# Mutating a minibinder against a GNAT family N-acetyltransferase

The target was a GNAT family N-acetyltransferase from the Parcubacteria group.

Target sequence: MEEKMTVQVSRFTTQTLRISSWREGCEVGHAYLYIMTNDLHDAPFGLVEDVFVEDQYRNQGVGHELMIKLMSLSKQAGVYKLIATSRDDGTRQSVHDWYERLGFKKYGVEFRIDIK

Starting binder sequence: MSAKEKLIEKIRKLVEHFPEESREKPLKRAEEAIERMKKADGDELMEIVANLLSFLTSFAGEEAAKKGNEEAKETLRKVGDAAVKVIQFALKNN

All structures and outcomes here were predicted by computation, and none was measured.

## Glu47Gln

Glu47, on the binder's third helix, only grazed the target's Ser72 and Gln76. Changing it to glutamine was predicted to diminish binding relative to the starting design, the first baseline. The variant could not be placed reliably on the target. Glutamine keeps the size of glutamate without its charge, but such faint contacts did not explain the loss.

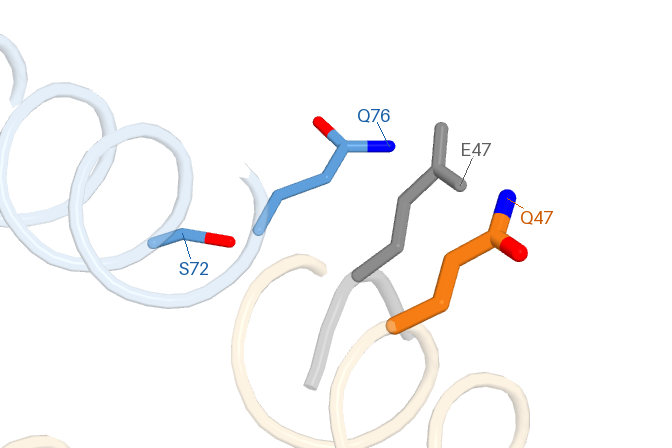
Glu47Gln near target Ser72 and Gln76, with the old side chain gray, the new one orange and target residues blue. Here and below, any dashes link polar atoms that lie close in one sampled model; the text counts only contacts that most of the models share.

## Ala50Ile/Ser54Leu

Both mutations enlarged small residues on helix 3: Ala50 brushed target Ile68 and Ser72, and Ser54 brushed Glu65, Ile68 and Lys69. The pair was predicted to be harmless but no improvement, so the baseline stayed.

Ile50 rested on Ser72, Leu54 rested on Glu65 and Ile68, and helix 4 gained contacts. However, binder Leu53 left Ile68, and binder Asn51 and Ser58 lost their hydrogen bonds to Lys69 and Glu65, respectively. Gains and losses may have cancelled.

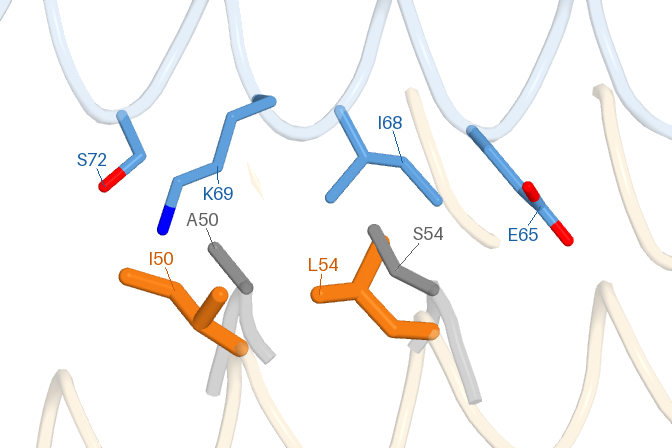
Ala50Ile/Ser54Leu beside target Glu65, Ile68, Lys69 and Ser72.

## Glu47Ala/Leu76Ile

This variant shortened Glu47, near target Ser72 and Gln76, and reshaped Leu76, which lay on helix 4 against the target's loop residue Gln60. It was expected to be a much weaker binder. No dependable binding arrangement emerged, and either mutation could have been responsible.

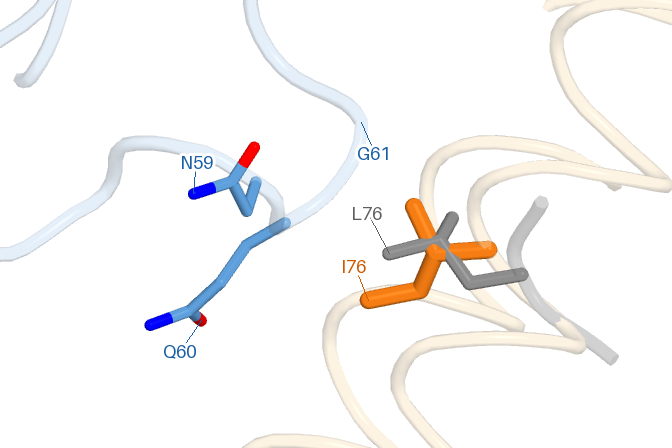
Leu76Ile beside target Asn59, Gln60 and Gly61.

## Glu47Arg/Leu91Trp

The charge at peripheral Glu47 was reversed, and tryptophan replaced Leu91, a helix 4 residue that sat against target Met71 and Lys75 and made a backbone hydrogen bond to Lys75. By the score, the variant was inferior.

Arg47 remained peripheral. Trp91 met the same partners without the backbone bond, and binder Ser58 lost its bond to Glu65. The large ring may have fitted poorly, although the charge reversal could also have mattered.

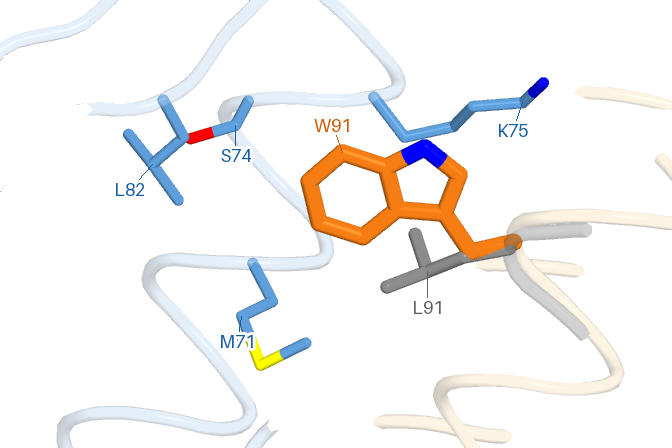
Leu91Trp among target Met71, Ser74, Lys75 and Leu82.

## Asn51Met/Leu53His

On helix 3, Asn51 hydrogen-bonded to target Lys69, and Leu53 leaned on Ile68. Replacing both was predicted to be very harmful, leaving the binder's position uncertain. Methionine cannot reproduce the amide's hydrogen bonding, and histidine is a polar partner for isoleucine, so either change was a plausible cause.

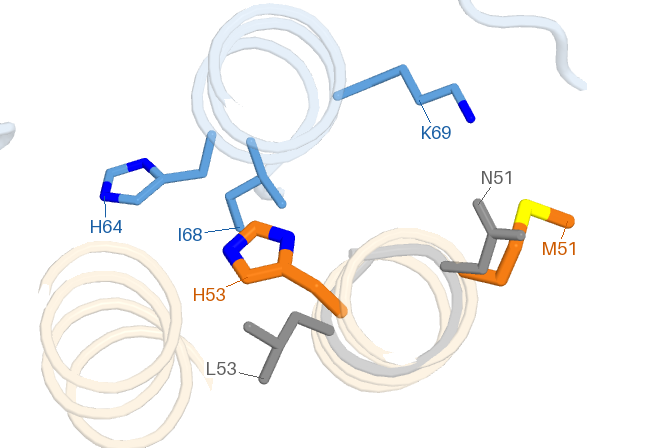
Asn51Met/Leu53His overlaid on the baseline pose, with target His64, Ile68 and Lys69.

## Glu47Met/Ala65Ser

These helix 3 mutations altered marginal contacts, those of Glu47 with target Ser72 and Gln76 and of Ala65 with Gln60. Predicted binding diminished sharply. The complex could not be modelled with confidence, and the original contacts offered no explanation.

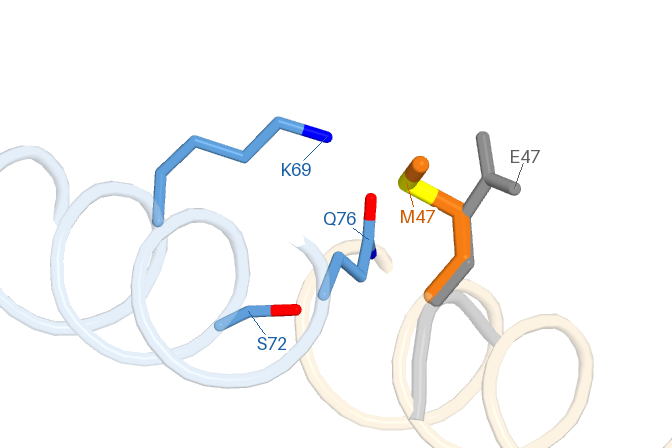
Glu47Met near target Lys69, Ser72 and Gln76.

## Leu53Met/Gly61Tyr

Flexible methionine replaced Leu53, the partner of target Ile68, while tyrosine replaced the binder's Gly61, which skimmed Gln60 from helix 3. The result was far inferior by the score, with no trustworthy placement. A ring may not have fitted where glycine had been, or methionine may have matched Ile68 poorly.

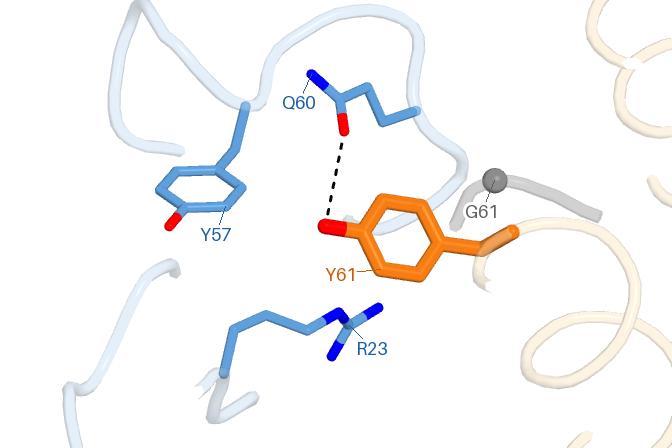
Gly61Tyr near target Arg23, Tyr57 and Gln60.

## Ser54Ile

Ser54, in light contact with Glu65, Ile68 and Lys69 on a target helix, became isoleucine. This mutation was predicted to boost binding, and the variant became the baseline.

Ile54 settled against those same residues. Glutamate and lysine have hydrocarbon stretches below their charged tips, which can form a nonpolar surface with a neighboring isoleucine. Covering that surface probably outweighed the loss of the hydrogen bonds from binder Asn51 to Lys69 and Ser58 to Glu65.

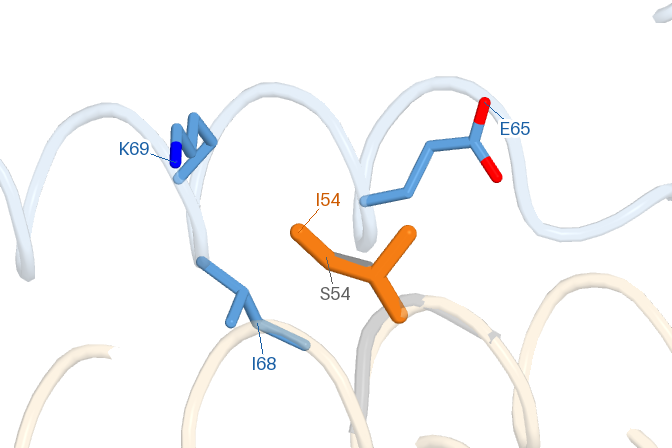
Ser54Ile beside target Glu65, Ile68 and Lys69.

## Ala50Ile

Ala50, just within reach of target Ile68 and Ser72, was now mutated alone in the Ile54 baseline. A weaker binder was expected, and the baseline stood.

Ile50 pressed on Ser72, and on helix 4 Leu76 reached Asn59 while Asp81 hydrogen-bonded to His64. Yet along helix 3, Asp43 left Gln76, Leu53 left Ile68 and Ile54 left Lys69. The added bulk seemed to tilt the binder, costing more than it gained.

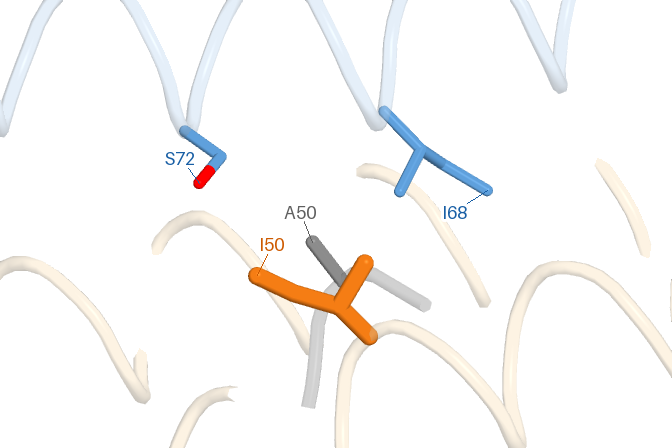
Ala50Ile beside target Ile68 and Ser72.

## Leu53Tyr

Tyrosine alone replaced Leu53, which lay against target Ile68. The mutation was predicted to be severely harmful, and no convincing complex resulted. A rigid ring with a polar tip probably could not reproduce leucine's fit.

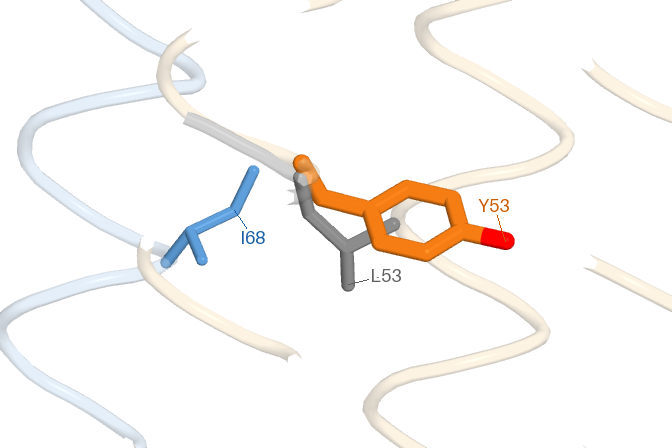
Leu53Tyr beside target Ile68.

## Met46Thr/Leu91Gln

Polar residues replaced Met46, which rested on target Lys75 from helix 3, and Leu91, which rested on Met71 and Lys75. The score rated this variant inferior.

Thr46 only brushed Ser72 and Lys75. Gln91 kept leucine's contacts and added a hydrogen bond to the Met71 backbone. That bond may not have repaid the lost nonpolar coverage, since burying a polar group costs its interactions with water.

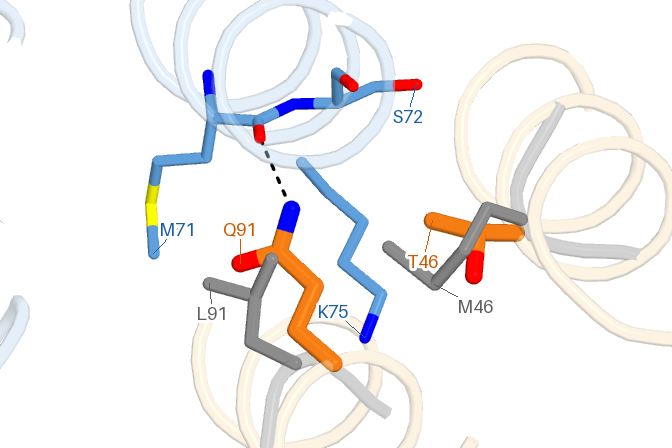
Met46Thr/Leu91Gln near target Met71, Ser72 and Lys75.

## Leu53Phe

Leu53, the binder residue against target Ile68, received a ring without a hydroxyl. This variant was expected to bind far more weakly. Phe53 hardly reached Ile68. Together with the histidine, methionine and tyrosine variants, this suggested that the site needed leucine's shape as well as its nonpolar character.

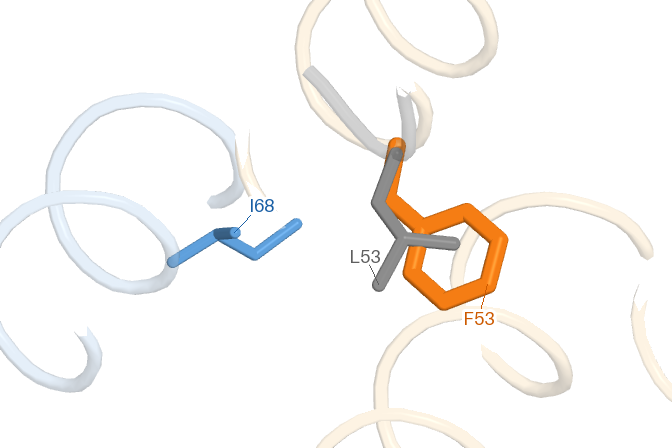
Leu53Phe beside target Ile68.

## Glu47Asp/Val84Arg

Glu47, lightly touching target Lys69, Ser72 and Gln76, was shortened, and arginine replaced Val84, which met Leu102 from helix 4. The pair was predicted to diminish binding greatly.

Asp47 kept the same faint contacts. Arg84 hydrogen-bonded to His64 and lay against His64, Arg101 and Leu102, while binder Ile87 left Ile68. Repulsion between Arg84 and the target's Arg101 was a likely cost, though it was not isolated.

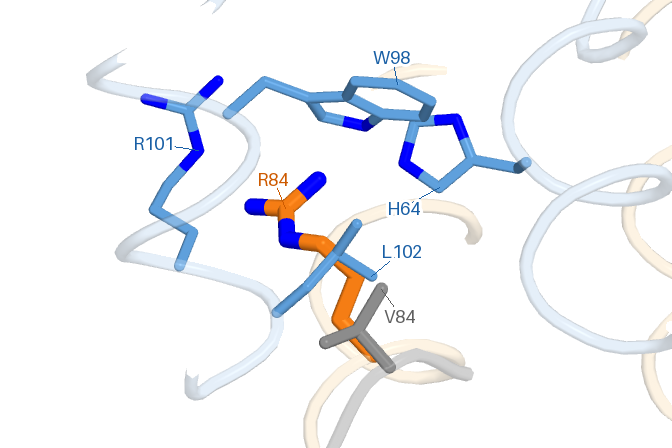
Val84Arg among target His64, Trp98, Arg101 and Leu102.

## Met46Thr/Gly80Tyr

Threonine replaced Met46, the neighbor of target Lys75, and tyrosine replaced Gly80, which grazed His64 from helix 4. The combination was predicted to be harmful.

Thr46 stayed on Lys75, and Tyr80 lay against target Gly61 and His64, hydrogen-bonding to the latter. Binder Asp43 traded its Gln76 contact for a salt bridge with Lys75, and Leu91 lost its backbone bond. Both Thr46 variants had fallen short, so tyrosine was not necessarily the cause.

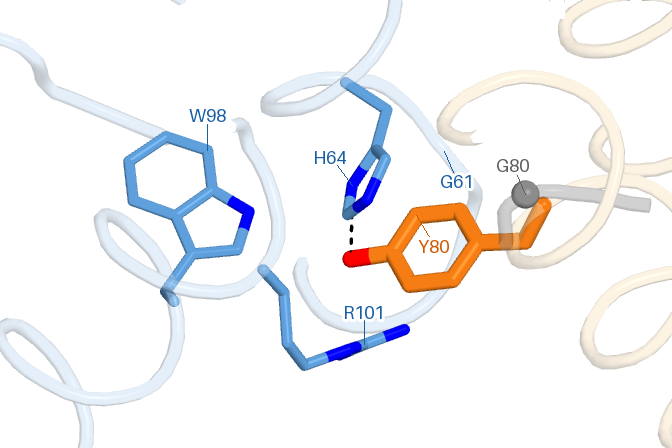
Gly80Tyr near target Gly61, His64, Trp98 and Arg101.

## Asp43Asn/Leu91Ile

Asp43, on helix 3 against target Gln76, lost its charge, while Leu91, against Met71 and Lys75, became its isomer. The variant was far superior by the score, and both mutations entered the baseline.

The new residues kept their predecessors' contacts, including the backbone bond to Lys75, and binder Met46 gained Gln76. This end of the interface may have fitted more snugly, but the contacts neither explained so large a gain nor showed which mutation supplied it.

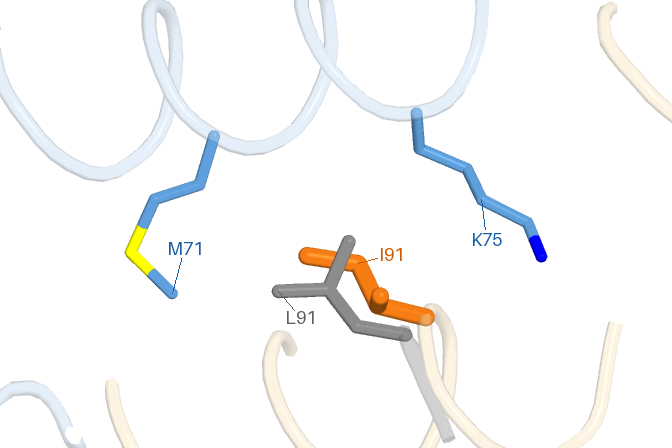
Leu91Ile beside target Met71 and Lys75.

## Gly80Glu/Val84Ile

Two helix 4 residues grew: Gly80, which scarcely met target His64, and Val84, which rested on Leu102. This variant was expected to be a stronger binder and became the new baseline.

Glu80 lay against His64 and hydrogen-bonded to it, while Ile84 spanned His64 and Leu102. The pair probably gave the histidine both a polar partner and nonpolar cover, without bringing a positive charge toward Arg101. Their separate contributions were unknown.

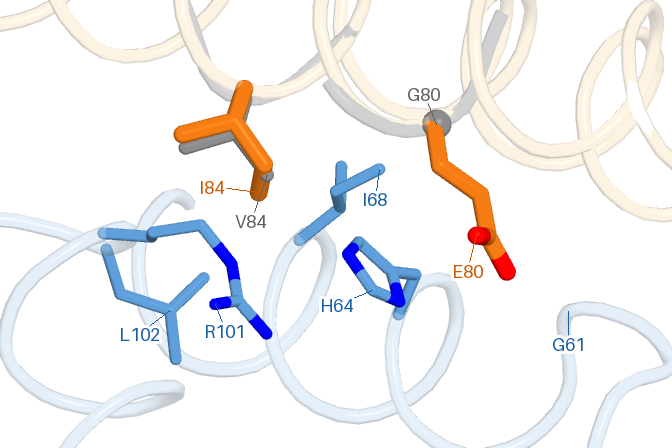
Gly80Glu/Val84Ile among target Gly61, His64, Ile68, Arg101 and Leu102.

## Asn43Asp/Ala50Phe

Asn43, against target Gln76, reverted to aspartate, and phenylalanine replaced Ala50, near Ile68 and Ser72. Binding was predicted to diminish, so neither mutation was kept.

Asp43 held no lasting contact. Phe50 reached Met71 and Ser72, but binder Met46 left Ser72, Leu53 left Ile68, and Asn51 lost the Lys69 hydrogen bond it had regained. Every enlargement at position 50 had separated Leu53 from Ile68, suggesting that bulk there propped the helices apart.

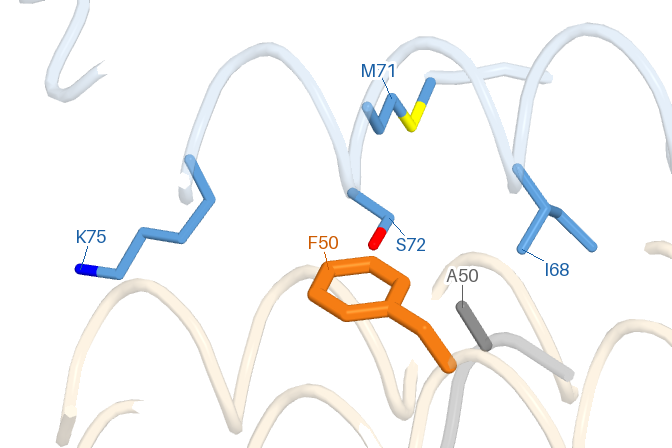
Ala50Phe near target Ile68, Met71, Ser72 and Lys75.

## Glu47Gly/Gly61Ala

Glu47, at the fringe by target Ser72 and Gln76, lost its side chain, and the binder's Gly61, skimming Gln60, gained a methyl group. The variant scored as far inferior.

Gly47 remained marginal and Ala61 met Gln60. Binder Ala65 left Gln60, Ile87 left Met71, and Glu80 lost its hydrogen bond to His64. The methyl may have displaced the binder, or glycine may have loosened helix 3.

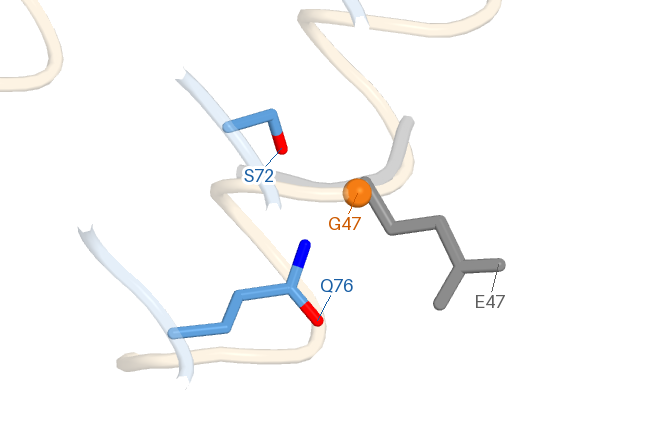
Glu47Gly near target Ser72 and Gln76.

## Met46Leu

Met46, by now lying against target Ser72, Lys75 and Gln76, became leucine. The change was predicted to be harmless, with no clear gain, and methionine was retained. Leu46 kept Ser72 and Lys75 but missed Gln76, suggesting that a sizeable nonpolar side chain mattered more than that extra contact.

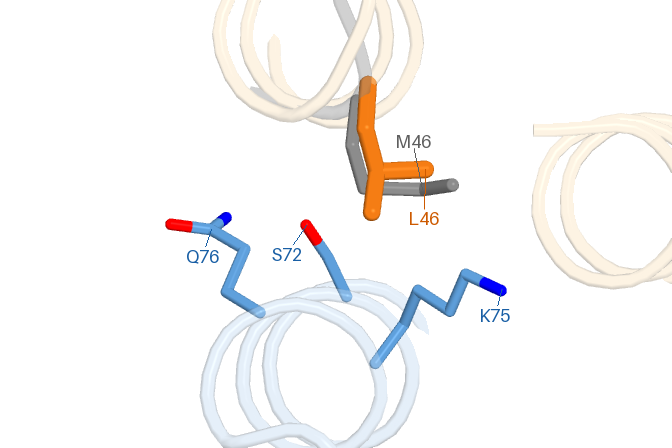
Met46Leu beside target Ser72, Lys75 and Gln76.

## What the predictions favored

The best design carried Asp43Asn/Ser54Ile/Gly80Glu/Val84Ile/Leu91Ile. It was far superior to the start by the score, and its interface was modelled with confidence.

Final binder sequence: MSAKEKLIEKIRKLVEHFPEESREKPLKRAEEAIERMKKADGNELMEIVANLLIFLTSFAGEEAAKKGNEEAKETLRKVEDAAIKVIQFAIKNN

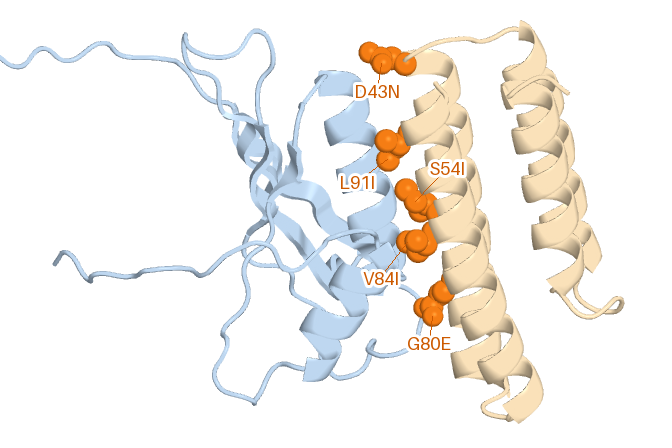
The final complex, with the target pale blue, the binder pale orange and side chains that differ from the start as orange spheres.

The predictions favored aliphatic side chains along the target helix from His64 to Gln76. Binder Leu53 and Ile87 met Ile68, Ile54 covered Glu65, Ile68 and Lys69, Ile91 met Met71 and Lys75, and Ile84 bridged His64 and Leu102. Methionine or leucine served at position 46. Of the retained mutations, only Ser54Ile was tested alone.

Polar residues completed the interface. Binder Asn43 rested on Gln76, Glu80 hydrogen-bonded to His64, and Asn51 to Lys69. Ser58 and Glu62, which engaged the target's strand residue Arg23, and Gln88, which bonded to the Leu102 backbone, were never varied.

The predictions disfavored rings at position 53 and bulk at position 50. From paired mutations, they more tentatively argued against enlarging binder Gly61, placing a positive charge near target Arg101, or using threonine at 46 and tryptophan or glutamine at 91. They also favored keeping Glu47: despite its faint contacts, every variant that replaced it was expected to be a weaker binder.